The binder in this tutorial, a nanobody, covers a stretch of β-strands and the side of a neighbouring helix, a surface that mixes aromatic and charged side chains. That surface belongs to a DUF4258 domain-containing protein from the Parcubacteria group. Every complex described here is a computer model, and every outcome a prediction drawn from it, not a measurement.

Target sequence: MSIIFTIHAKKRMIERGISRNDVEKCITNPSRIFVESEKMRYFQKSFSDDTLEVVAETRGRHYIIITAYFL

Starting nanobody: QVQLVESGGGLVQAGGSLRLSCAASGRTDSILRMGWFRQAPGKERDIVAAIRMGNGSTYYADSVKGRFTISRDNAKNTVYLQMNSLKPEDTAVYYCNAFYDINPRGNLGVSWGQGTQVTVSS

Predicted complex (target, then binder):
């Protein structure tokens, strides 16, 4: 499963101090996954103080990253 | 299993205020977090604010910090978004969502409302 970042996600990640590595860790070893639909998932990974949430669209063998933020 | 209804959107001049409401029904005891997302034309839907139902902790996108306040009424299973000092760039459809635990062994769920339009004129 490959990970593709949208222009929107890249912009938000810069603004929010989120690295590509953070997102990759969240997708590959999540704490929780919330499923909205067959195509849309919300990956959460708990770090020491924060939880990273990654919003992803599933397209074939790809995750398309729509946005990400620390909660 | 969780239904959400937004209200309170409308047309407002820049500098004005609106208060959005999101009422949850159904299996509301399973809700872990509620929040607001927005989507402007041609843009992706993205987070505005969120509140954890357990401890009340809140999150705000940087673009709305100091202007928007999310709050809750646990007795009514309702969250509010108070939007002050509105700007034209706040124009969007605002969606409420809820993240909830369907069962102890299953996948976790997400529900969305149908959205409410907020239009800020200059």
């Amino acid at each position: 499963m490959s990970i593709i970042f949208t222009i929107h996600a890249k912009k938000r990640m810069i603004e929010r101090g989120i690295s590509r590595n953070d997102v990759e860790k969240c997708i590959t070893n999540p704490s929780r996954i919330f499923v909205e639909s067959e195509k849309m998932r919300y990956f959460q990974k708990s770090f020491s103080d924060d939880t990273l949430e990654v919003v992803a669209e599933t397209r074939g063998r790809h995750y398309i990253i729509i946005t990400a933020y620390f909660l | 299993q969780v239904q959400l209804v937004e209200s309170g959107g409308g047309l407002v001049q820049a500098g004005g205020s609106l208060r959005l409401s999101c009422a949850a029904s159904g299996r509301t005891d399973s809700i872990l977090r509620m929040g607001w997302f927005r989507q402007a034309p041609g843009k992706e839907r993205d987070i505005v604010a969120a509140i954890r139902m357990g401890n009340g902790s809140t999150y705000y996108a940087d673009s709305v910090k100091g202007r928007f306040t999310i709050s809750r009424d646990n007795a009514k299973n309702t969250v509010y978004l108070q939007m002050n000092s509105l700007k034209p760039e706040d124009t969007a459809v605002y969606y409420c969502n809820a993240f909830y635990d369907i069962n102890p062994r299953g996948n976790l769920g997400v529900s969305w409302g149908q959205g409410t339009q907020v239009t800020v004129s200059s």

Residues are numbered sequentially along each chain, not by an antibody scheme. All edits are in the binder, and each mutant is built on and compared with the best design so far, the current lead. The starting design is the first lead, although the model cannot place it reliably on the target.

What does Arg52Asn/Leu108Tyr, in CDR2 and CDR3, do for the starting design?

Result: Predicted binding is stronger, and this mutant becomes the current lead. A defined complex appears, with Tyr108 lying against the target's Arg32 and Phe34 and forming a backbone-to-backbone hydrogen bond with its Val35, as paired strands do. Asn52 makes no lasting contact, though removing the arginine could still matter.

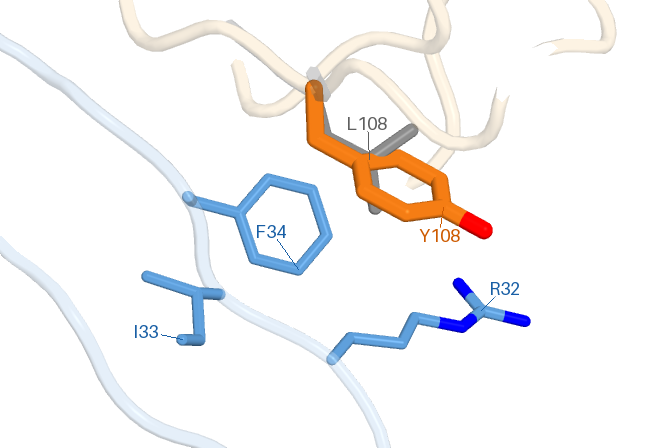
Leu108Tyr beside the target's Arg32, Ile33 and Phe34, with the old side chain gray, the new one orange and target residues blue. The close-ups each come from a single predicted structure, whose polar contacts are dashed; the description keeps to bonds found in a majority of the models.

How does Tyr59Ser/Gly109Ala/Val110Phe compare?

Result: The predicted effect is strongly negative, and the binder loses its defined position. In the lead, CDR2's Tyr59 rests on the target's Phe70 and Leu71, while CDR3's Val110 sits among target residues Phe34, Val35, Glu36 and Tyr42, bonding to the Val35 backbone. Serine gives up a ring and phenylalanine may crowd the valine's site; Gly109 makes only slight contact.

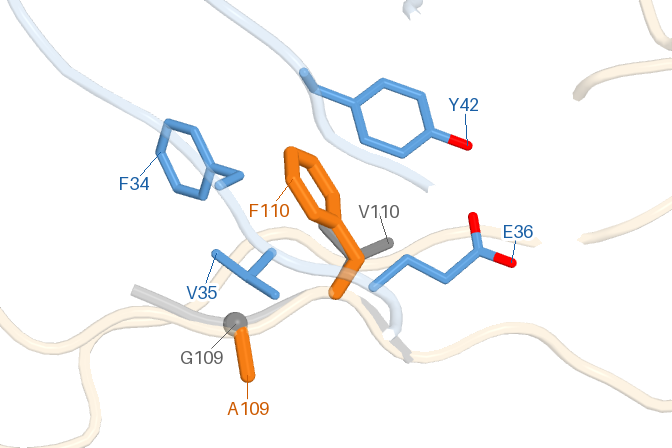
Val110Phe and Gly109Ala laid onto the earlier pose, near the target's Phe34, Val35, Glu36 and Tyr42.

What about two lysines, Tyr59Lys/Tyr108Lys?

Result: By the model, this mutant is much less likely to bind, and no dependable complex forms. Flexible, charged chains probably substitute poorly for rings that cover the target's Phe70, Leu71 and Phe34. Lys108 could also be repelled by target Arg32.

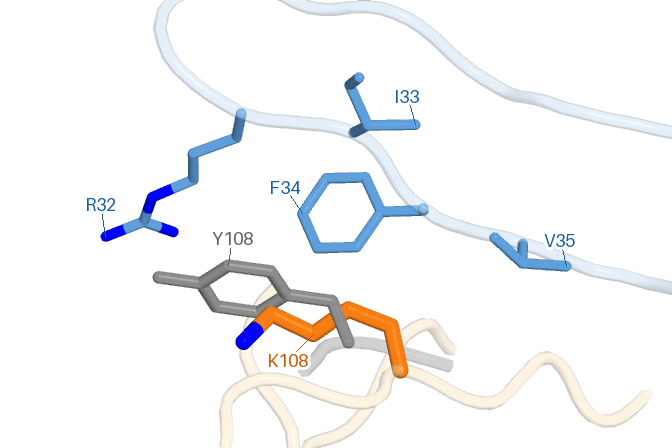
Tyr108Lys with target residues Arg32 through Val35.

What follows from Leu32Thr/Arg33Tyr in CDR1?

Result: Predicted binding is far weaker, with the placement now uncertain. The binder's Leu32 lies against the target's Phe34, and its Arg33 forms a salt bridge with target Glu53 while leaning on Leu71. Tyrosine cannot supply that charge, and threonine offers less nonpolar surface, so either edit could be responsible.

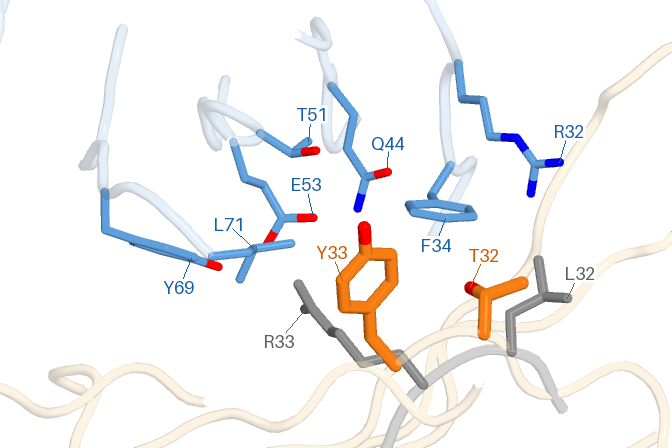
Arg33Tyr and Leu32Thr among target residues including Phe34, Glu53 and Leu71.

Where does Leu32Gln/Tyr100Trp/Tyr108Leu leave the design?

Result: The predicted effect is negative, and the model no longer settles on a complex. In the lead, all three positions meet the target's Phe34, CDR3's Tyr100 only lightly. Polar glutamine may suit that ring less than leucine does, but the edits cannot be judged separately.

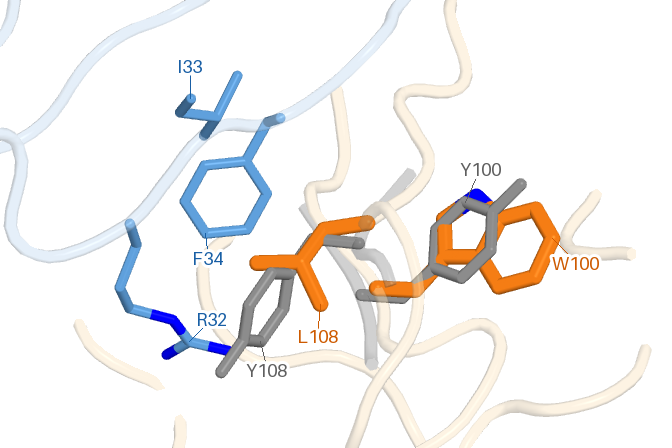
Tyr108Leu and Tyr100Trp near the target's Arg32, Ile33 and Phe34.

What happens when Phe99Trp/Gly109Tyr enlarges two CDR3 residues?

Result: The model rates binding as less likely and finds no reliable arrangement. The binder's Phe99 already fits against target residues Phe34, Tyr42 and Glu53, so tryptophan may be too bulky there. Tyr109 adds a ring where glycine only grazes the target's Phe34 and Val35.

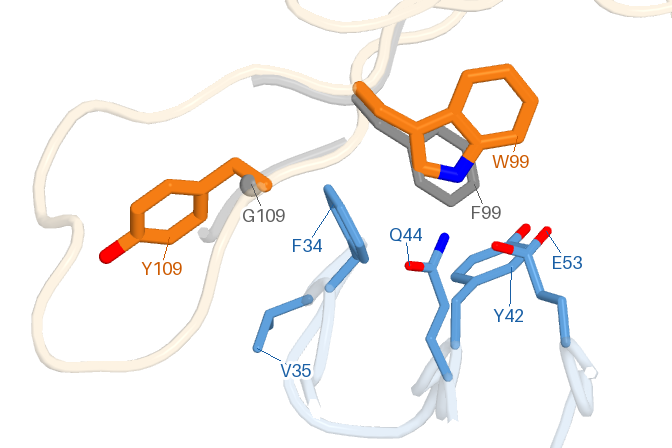
Phe99Trp and Gly109Tyr near the target's Phe34, Val35, Tyr42 and Glu53.

And Leu32Pro/Phe99Leu?

Result: The predicted effect is positive, and both edits carry forward in a new lead. Pro32 keeps the contact with target Phe34 and adds one with target Arg32, while Leu99 holds the target's Phe34 and Tyr42 but leaves Glu53. Compact nonpolar groups may fit better around these rings. Elsewhere, the binder's Tyr59 gains a hydrogen bond to target Arg16 and contact with Tyr69, while its framework residues Phe37, Glu44 and Asp46 lose contacts, suggesting a small reseating.

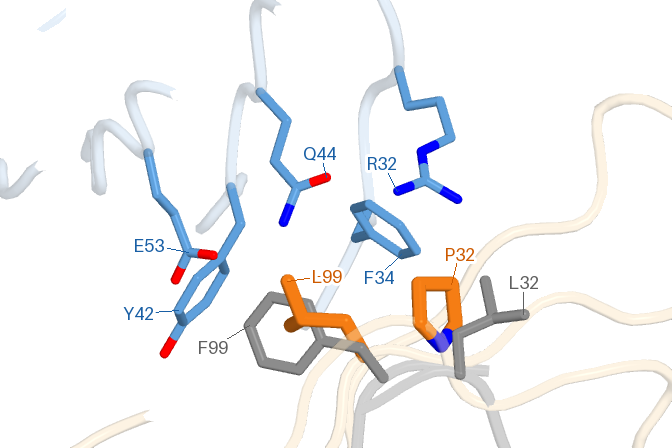
Phe99Leu and Leu32Pro with the target's Arg32, Phe34, Tyr42 and Glu53.

What comes of Thr58Trp/Tyr100Ile, in CDR2 and CDR3?

Result: Predicted binding is stronger, making this the current lead. Before and after, position 58 just brushes the target's Phe70 and Leu71, and position 100 its Phe34. The binder's Asp62 also comes near target Glu15, a normally unfavorable meeting of like charges. The contacts do not explain the gain.

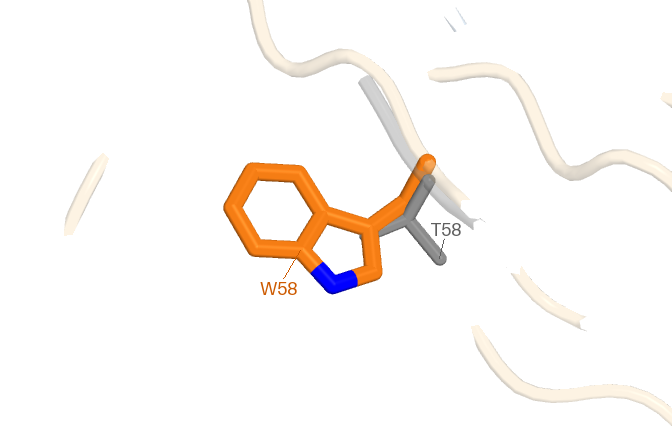
Thr58Trp, with no target residue close enough to be drawn.

How does CDR3 respond to Leu99Pro/Val110Ile?

Result: Predicted binding is much weaker. Ile110 keeps the valine's contacts and restores the backbone bond to target Val35, which the current lead lacks at this position. Pro99, however, retains only the target's Phe34 and loses Tyr42. Proline is shorter and constrains the backbone, making it the likelier culprit.

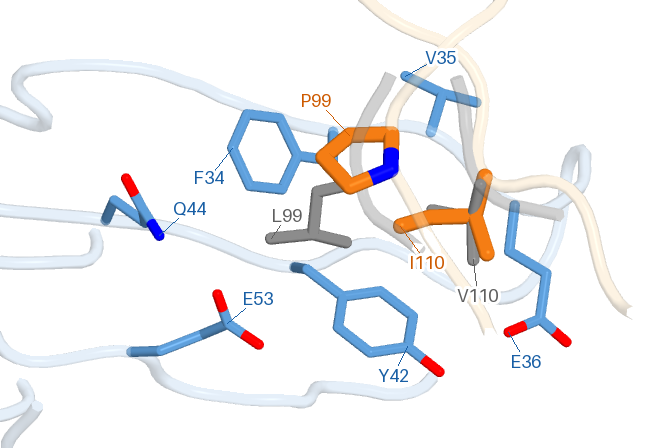
Val110Ile and Leu99Pro near the target's Phe34, Val35, Glu36 and Tyr42.

What is the effect of Arg33Tyr/Gly109Trp/Val110Glu?

Result: It is predicted to be sharply negative, leaving the binder without a settled position. The salt bridge to target Glu53 is again removed, and a large ring replaces glycine. Glu110 also brings a negative charge to a site bordered by the target's Phe34, Tyr42 and Glu36, where burial and repulsion could both be costly.

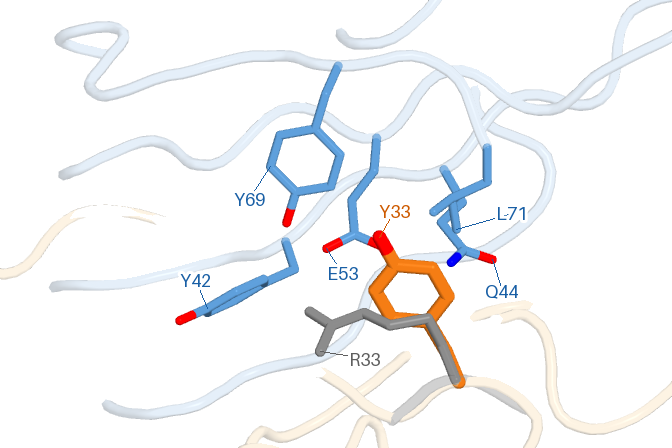
Arg33Tyr laid onto the earlier pose, near the target's Tyr42, Glu53, Tyr69 and Leu71.

How does Leu99Trp/Tyr108Gln fare?

Result: This mutant is far less likely to bind, by the model, and its placement is unresolved. Tryptophan at 99 again accompanies a loss, consistent with limited room beside the target's Phe34 and Tyr42. Glutamine also removes the ring that covers target Arg32, Ile33 and Phe34.

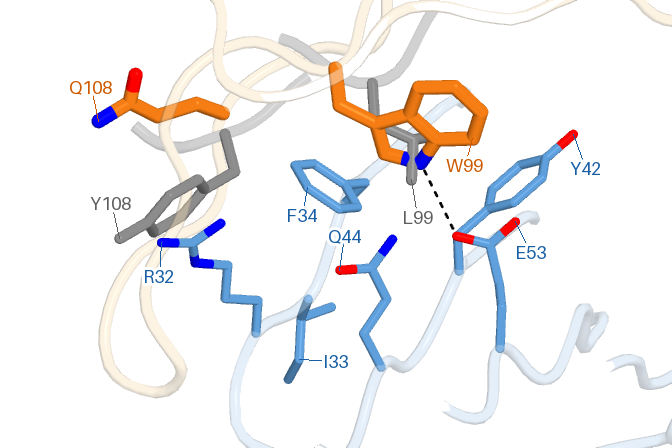
Tyr108Gln and Leu99Trp near the target's Arg32, Ile33, Phe34 and Tyr42.

What does Tyr59Trp/Leu99Thr change?

Result: Predicted binding becomes far weaker. Trp59 spreads over the target's Arg16, Tyr69, Phe70 and Leu71, trading the hydrogen bond to Arg16 for one to the Phe70 backbone. Thr99, like proline, fails to reach target Tyr42. The binder's Glu44 and Asp46 gain contacts and its Asp62 moves away from target Glu15, but these apparently do not compensate.

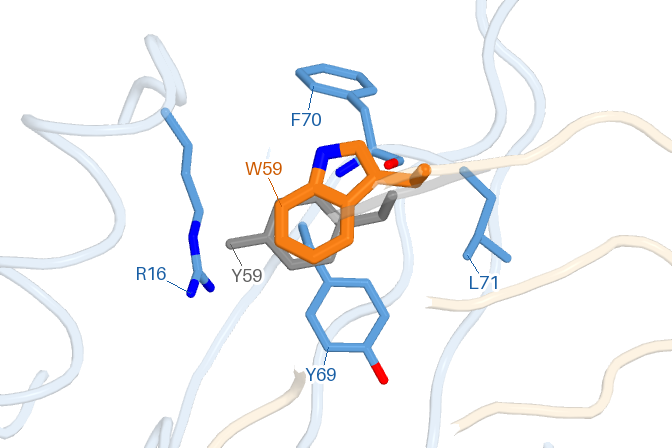
Tyr59Trp with the target's Arg16, Tyr69, Phe70 and Leu71.

What about Arg33Ser/Ser57Arg/Leu99Tyr, one edit in each CDR?

Result: The model predicts a large negative effect and yields no trustworthy complex. Serine cannot replace the salt bridge to target Glu53, and tyrosine may overfill the site beside the target's Phe34 and Tyr42. Arg57 adds length and charge where serine scarcely meets target Leu71.

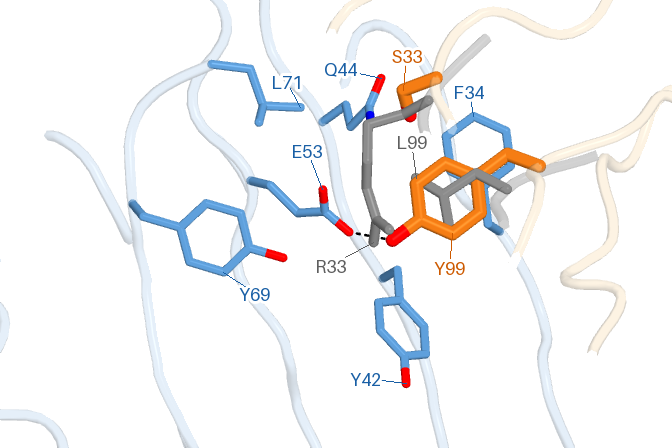
Leu99Tyr and Arg33Ser near the target's Phe34, Tyr42, Glu53 and Leu71.

How does Gly109Leu/Val110Glu turn out?

Result: Binding is much less likely by the model, which again cannot position the binder. This time its Arg33 is intact, so the CDR3 pair is enough to cause the loss. Glutamate beside the target's Glu36 and Phe34 is the natural suspect, though Leu109 may contribute.

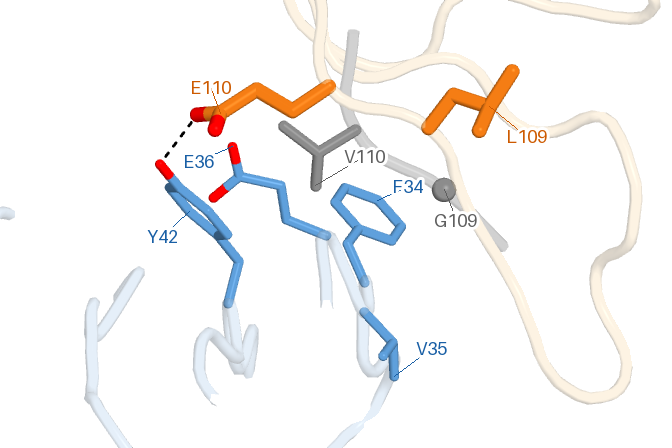
Val110Glu and Gly109Leu by the target's Phe34, Val35, Glu36 and Tyr42.

What does Ser57Asn/Tyr108Leu/Gly109Arg bring?

Result: Predicted binding is stronger, and all three edits enter the current lead. Asn57 reaches further than serine, hydrogen-bonding to the backbone of target Asp49 and resting on Leu71. Leu108, the starting residue, covers the target's Arg32, Ile33 and Phe34 as tyrosine does and regains the backbone bond to Val35. Arg109 stays peripheral, so glycine is not essential there. Either added hydrogen bond could help explain the gain.

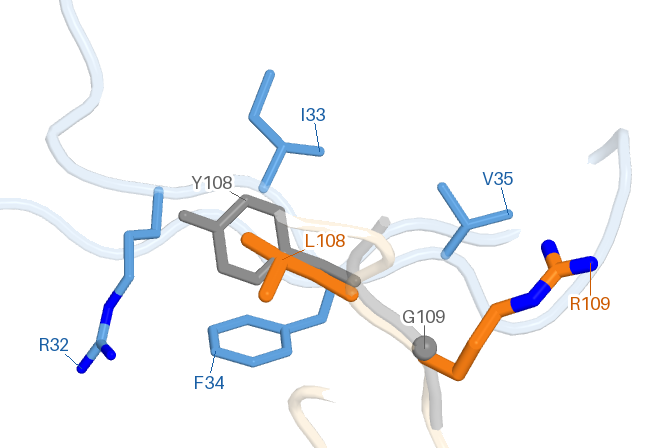
Tyr108Leu and Gly109Arg alongside target residues Arg32 through Val35.

What happens in CDR2 with Ile51Val/Tyr59Glu?

Result: The predicted effect is heavily negative, and the binder shifts on the target. Glu59 abandons the target's Arg16 and Tyr69, hydrogen-bonding instead to its Ser37 and the backbone of Glu38 and Lys39. Val51 loses isoleucine's faint contact with target Leu71. New hydrogen bonds in a displaced complex seem a poor exchange for the tyrosine's site.

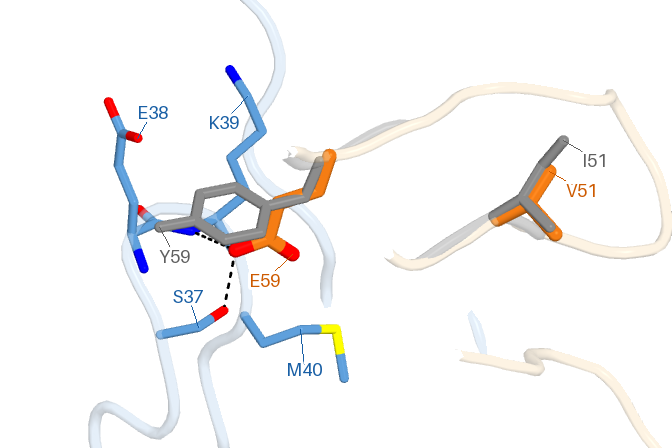
Tyr59Glu and Ile51Val, with the old binder laid onto the new pose, near target residues Ser37 through Met40.

And how does Tyr59His/Leu108Asp compare with the current lead?

Result: Predicted binding is far weaker, and no well-defined complex remains. Histidine is shorter than tyrosine and may be unable to engage both Arg16 and Tyr69 of the target. Aspartate puts a charge against the target's nonpolar Ile33 and Phe34, which nearby Arg32 may not offset.

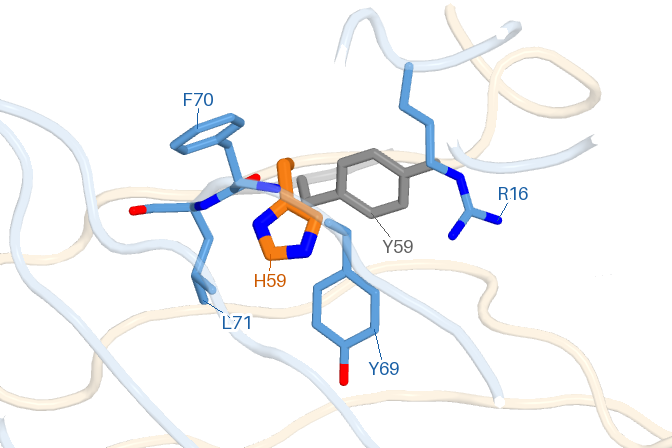
Tyr59His laid onto the earlier pose, with the target's Arg16, Tyr69, Phe70 and Leu71.

The best design overall is the Ser57Asn/Tyr108Leu/Gly109Arg mutant. Its predicted binding is far stronger than that of the start, though the modelled interface is only moderately certain. Its net edits are Leu32Pro, Arg52Asn, Ser57Asn, Thr58Trp, Phe99Leu, Tyr100Ile and Gly109Arg.

Final sequence: QVQLVESGGGLVQAGGSLRLSCAASGRTDSIPRMGWFRQAPGKERDIVAAINMGNGNWYYADSVKGRFTISRDNAKNTVYLQMNSLKPEDTAVYYCNALIDINPRGNLRVSWGQGTQVTVSS

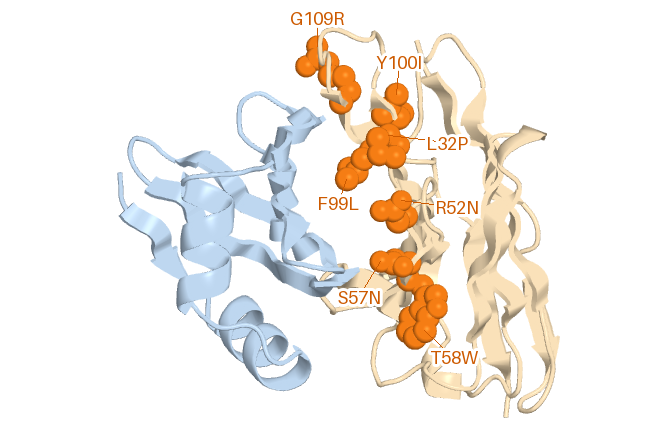
The whole final complex, with the target pale blue, the binder pale orange and side chains that differ from the start as orange spheres.

The predictions favor a binder that surrounds the target's Phe34 with modest nonpolar side chains: proline at 32, leucine at 99, leucine or tyrosine at 108, and valine at 110. Position 99 should also reach target Tyr42, and the backbone at 108 and 110 should pair with target Val35.

Around this core, they favor the binder's Arg33 for target Glu53, its Tyr59 for target Arg16 and Tyr69, and its Asn57 for the target's Asp49 backbone and Leu71. Unedited residues add support: the binder's Asp46 forms salt bridges with target Arg12 and Arg16, Ile47 meets target Tyr69, and Asn97 and Trp112 hydrogen-bond to target Tyr42 and Glu36, respectively.

The predictions disfavor replacing the binder's Arg33 or Tyr59, placing charged or small polar groups at 108 or 110, and giving position 99 tryptophan, tyrosine or a side chain too short to reach target Tyr42. Because every mutant combines edits, these preferences are inferred from patterns and not established one residue at a time.